# A nanobody against an L,D-TPase catalytic domain-containing protein

The target is an L,D-TPase catalytic domain-containing protein from Alphaproteobacteria.

Target sequence: MVNLVLTSPTTLMFGTKEYPCATGLGGIKEAKVEGDKATPAGIFGLRYIFYRPDKVETAPSNRLSCRQLTKNDGWCDDPKDPRYNNHIRLPYHARHEKLWREEDDVYDIIVVTTHNSMPVIPNNGSAIFLHVARENYVPTEGCIALSKPDLLEILKGVVPSTQLIVPKL

Starting nanobody, numbered sequentially along the chain: EVQLVESGGGLVQPGGSLRLSCAASGGIGDEDLIGWFRQAPGKEREFVAAIDWKDGITAYADSVKGRFTISADNSKNTAYLQMNSLKPEDTAVYYCAKWTFYSPLDWGQGTLVTVSS

All structures and outcomes here are computed predictions, not laboratory measurements.

## CDR3 and CDR2 near target K37 and R101

Q: What would you expect from the mutation F101→S in the binder's CDR3?

A: Expect much weaker binding. Binder F101 rests against target K37, T140 and E141, and its backbone hydrogen-bonds to target R101 and R134. With serine, no reliable bound structure emerges, suggesting that the large ring anchors the loop. The starting design remains the running best.

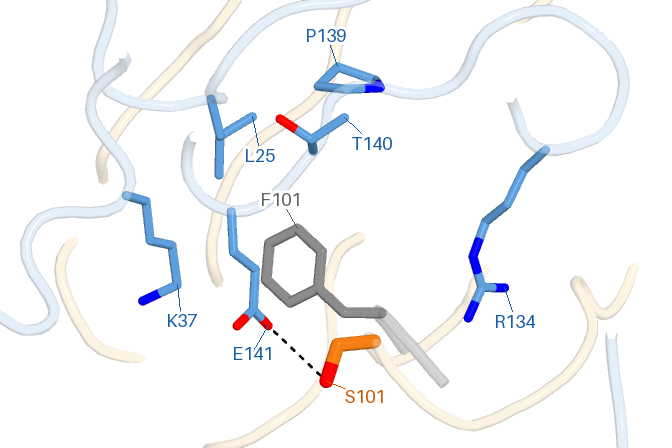
F101→S near target K37, T140 and E141, with the old side chain gray, the new one orange and target residues blue. Here and below, any dashes link polar atoms that lie close in one sampled model; only those that persist from model to model count as bonds in the text.

Q: True or false: with I57→D in CDR2 and Y102→R in CDR3, the binder is predicted to bind less well than the running best.

A: False; predicted binding improves, and both mutations carry forward. Binder position 57 trades nonpolar contact with target L25 for a salt bridge to target K37. Position 102 gives up packing on target R101 and a hydrogen bond to E141, and only grazes the surface. Binder W107 also gains contact with target N136. Neither mutation can be credited alone.

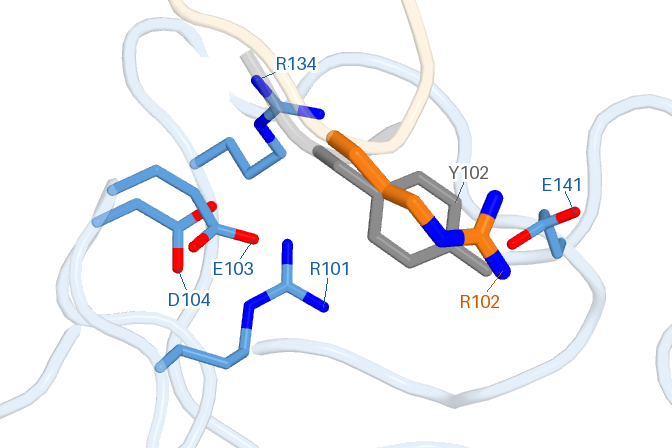
Y102→R near target R101, E103, D104, R134 and E141.

Q: Does D57→L strengthen the binder's hold on the target?

A: No, predicted binding stays roughly level, so D57 is kept. Leucine loses the salt bridge but nestles against target L25, G26 and K37. Elsewhere, binder R102 pairs with target E97, while binder A59 leaves L25. These gains and losses may cancel.

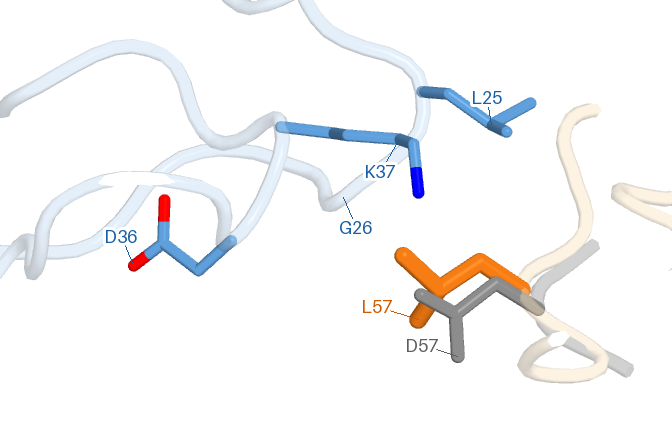
D57→L near target L25, G26 and K37.

## CDR3 along target R134 to E141

Q: What would you expect from W99→Y?

A: Expect stronger binding; this candidate becomes the running best. Both rings lie against target V138. Binder R102 gains a salt bridge to target E97, and binder D52 loses contact with target L25. The smaller ring may let CDR3 settle more comfortably while still covering the valine.

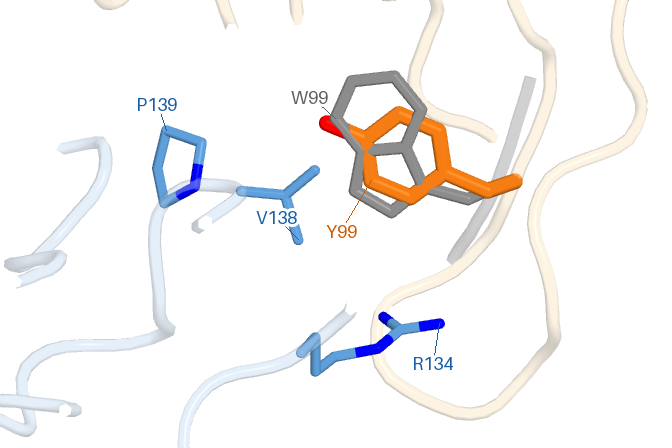
W99→Y near target R134, V138 and P139.

Q: True or false: Y99→N lowers predicted binding relative to the running best.

A: True, and sharply, so Y99 stays. Tyrosine covers target V138, whereas the asparagine candidate has no dependable placement on the target. A short polar side chain is probably a poor partner for this hydrophobic spot.

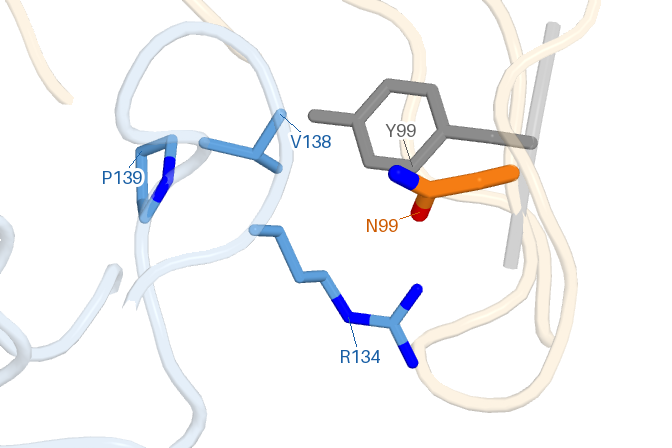
Y99→N near target R134, V138 and P139.

Q: Do Y99→T and F101→Y together tighten the binder's hold?

A: No, predicted binding is far weaker, and neither is kept. Binder T99 hydrogen-bonds to target R134 but abandons V138. Binder Y101 retains target T140, E141 and the backbone bond to R134, but loses target K37 and R101. Binder T100 also loses its backbone bond to R134. Either mutation, or both, could be disturbing the loop.

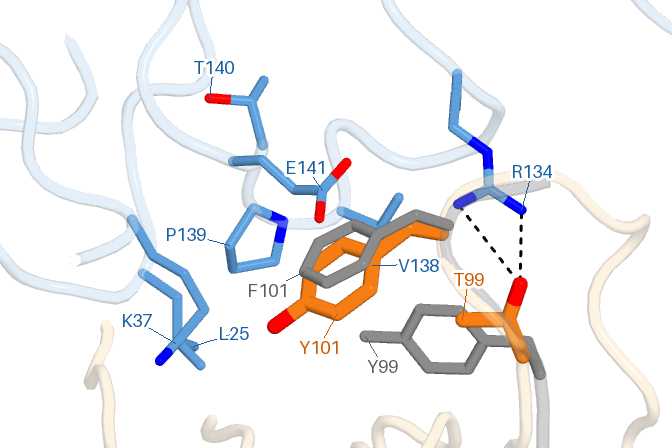
Y99→T and F101→Y near target K37, R134, V138, T140 and E141.

## CDR2 and CDR3 around target K37

Q: What would you expect from D55→E in CDR2?

A: Expect weaker binding, so D55 stays. Binder D55 forms a salt bridge with target K37, which glutamate merely brushes. Binder R102 and W107 also lose their packing on target R101 and N136, respectively. The charge is unchanged, so the extra carbon probably misplaces the acid group.

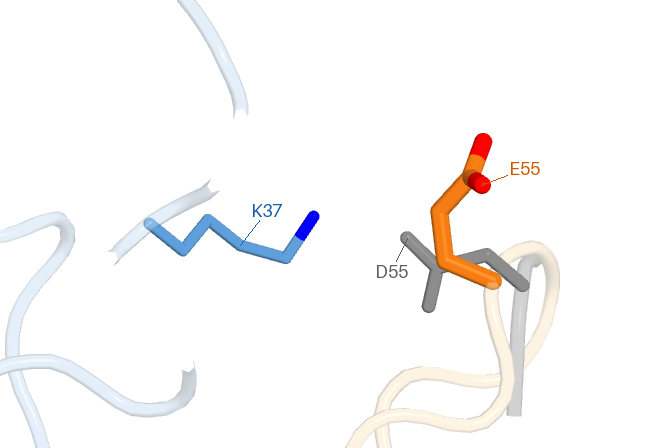
D55→E beside target K37.

Q: True or false: with T100→W in CDR3, the binder is expected to hold the target less well.

A: True, far less well, and T100 is retained. Binder T100 hydrogen-bonds to target R134 through its backbone. Tryptophan could in principle do the same, yet no convincing complex is predicted. Its bulk may crowd the interface or reshape the loop.

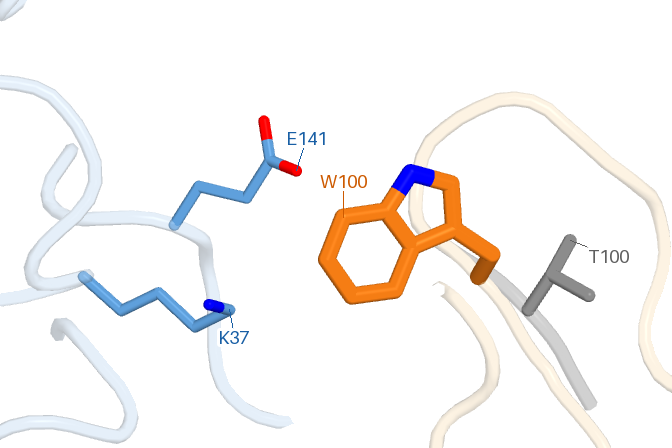
T100→W near target K37 and E141.

Q: Does D55→P strengthen the binder's grip?

A: No, predicted binding drops steeply, and the running best stands. Proline cannot form the salt bridge and hardly reaches target K37. Binder D57 loses its own bridge, and both D52 and D57 stop packing against the lysine. Besides removing a charge, proline's rigid backbone may distort CDR2.

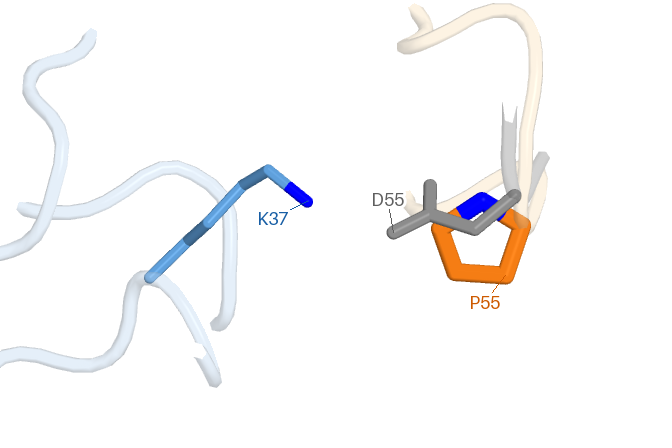
D55→P beside target K37.

Q: What would you expect from D55→T combined with A59→V in CDR2?

A: Expect much weaker binding; neither carries forward. Binder T55 has no lasting target contact, while V59 touches target L25 and P139 as alanine does. Binder D52 and D57 no longer pack against target K37, and binder R45 loses a salt bridge to target E135. Losing D55 is the likelier cause, given the other mutations there, but valine's share is unknown.

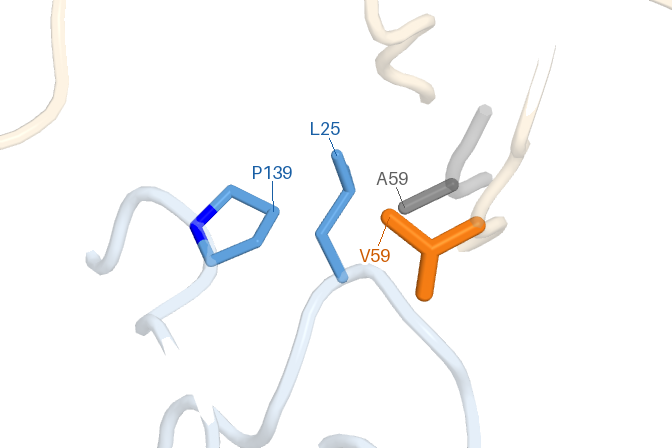
A59→V near target L25 and P139.

Q: True or false: F101→Y on its own reduces predicted binding.

A: True, so F101 stays. Binder Y101 keeps target K37, E141 and the backbone bonds to target R101 and R134, but loses T140. The added hydroxyl may fit poorly and shift the ring. The decline is smaller than with Y99→T included, suggesting that T99 adds a cost of its own.

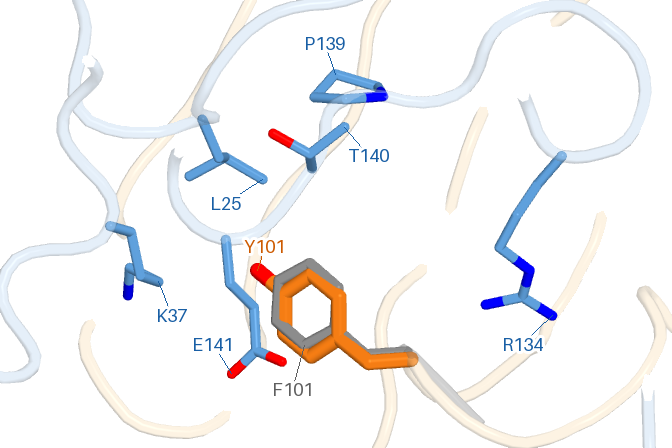
F101→Y near target K37, R134, T140 and E141.

## CDR1 and CDR2 beside target L25 and K37

Q: Does L33→I in CDR1 strengthen the binder's hold?

A: Yes, predicted binding improves, making this the running best. Binder L33 by now only skims target L25, whereas isoleucine sits against it. Branching closer to the backbone may position the same hydrophobic bulk better.

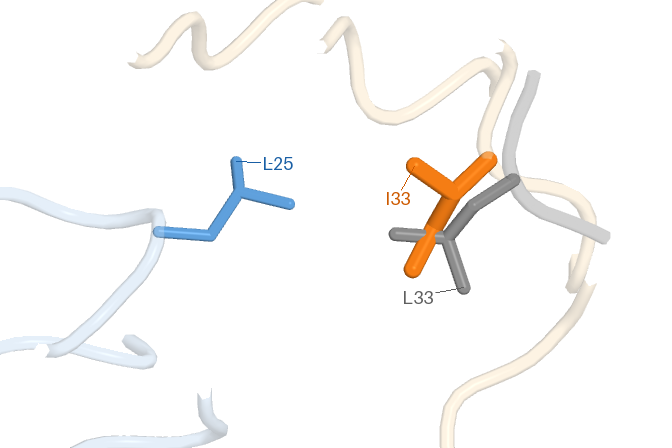
L33→I beside target L25.

Q: What would you expect from D55→Y?

A: Expect far weaker binding, so D55 remains. The salt bridge to target K37 disappears, and tyrosine makes only glancing contact. Together with glutamate, proline and threonine, this suggests that the position needs both aspartate's charge and its short reach.

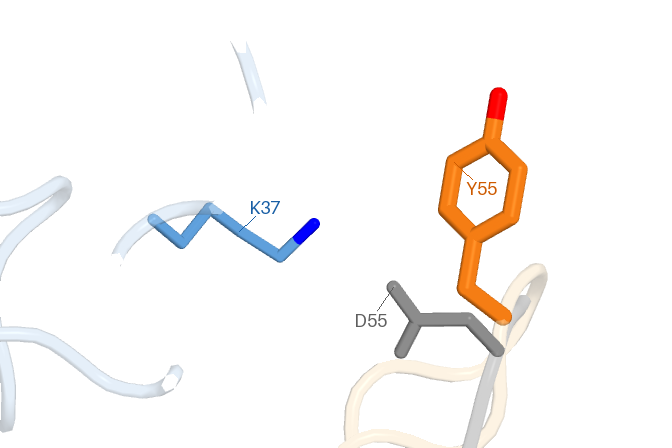
D55→Y beside target K37.

Q: True or false: I33→K with D57→G leaves predicted binding below the running best.

A: True, by a wide margin, and both are dropped. Binder K33 still lies against target L25, but brings a charge to that nonpolar residue. Binder G57 gives up the salt bridge and packing with target K37, and binder D62 loses a hydrogen bond to target T10. Since L57 manages without that bridge, the new charge, glycine's flexibility or the lost packing may matter more; this candidate cannot separate them.

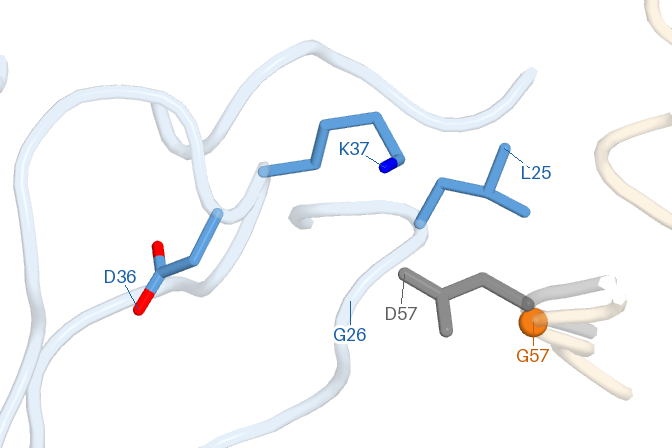
D57→G near target L25, G26 and K37.

Q: Does I34→M in CDR1 improve the binder's hold?

A: No, predicted binding is about the same, and I34 is kept. Neither side chain makes sustained contact with the target, which probably explains the indifference.

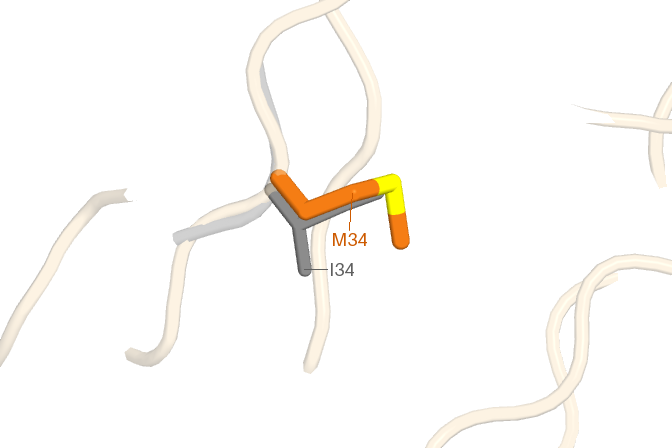
I34→M, with no target residue close enough to be drawn.

## The whole interface

The overall best design carries L33→I, I57→D, W99→Y and Y102→R. It is predicted to bind far better than the starting nanobody, with a confidently modelled interface.

Final sequence: EVQLVESGGGLVQPGGSLRLSCAASGGIGDEDIIGWFRQAPGKEREFVAAIDWKDGDTAYADSVKGRFTISADNSKNTAYLQMNSLKPEDTAVYYCAKYTFRSPLDWGQGTLVTVSS

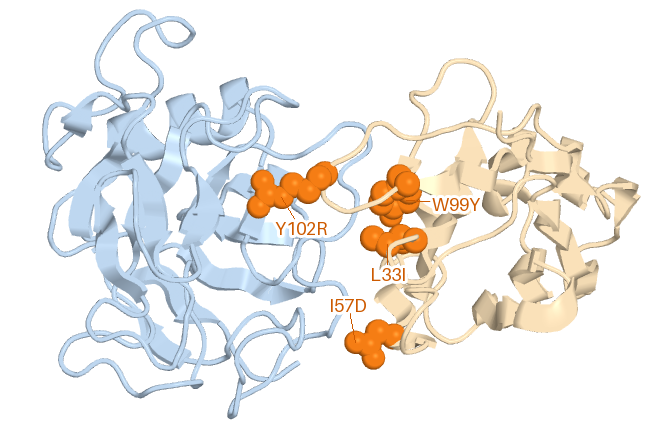
The final complex, with the target pale blue, the binder pale orange and side chains that differ from the start as orange spheres.

Q: What does this target want from a binder?

A: The predictions favor an acidic CDR2 around target K37, which forms salt bridges with binder D52, D55 and D57. Position 55 appears to need aspartate specifically, while position 57 also accepts leucine.

In CDR3, they favor phenylalanine at binder position 101, against target L25, K37, T140 and E141, and an aromatic ring at 99 over target V138, with tyrosine ahead of tryptophan. The backbones of binder T100, F101 and S103 hydrogen-bond to target R134. Binder R102 pairs with target E97 despite lying near the like charge of target R101, though its own contribution is never isolated.

Target L25 suits nonpolar partners, with isoleucine preferred to leucine at binder position 33. Binder F37, F47, A59, L105 and W107 cover the target's N136 to P139 stretch, and binder D62 hydrogen-bonds to target S8 and T10, though none of these is mutated on its own.

The predictions argue against replacing binder D55, placing small polar residues at 99 or 101, adding a hydroxyl to F101, putting tryptophan at 100, or combining lysine at 33 with glycine at 57.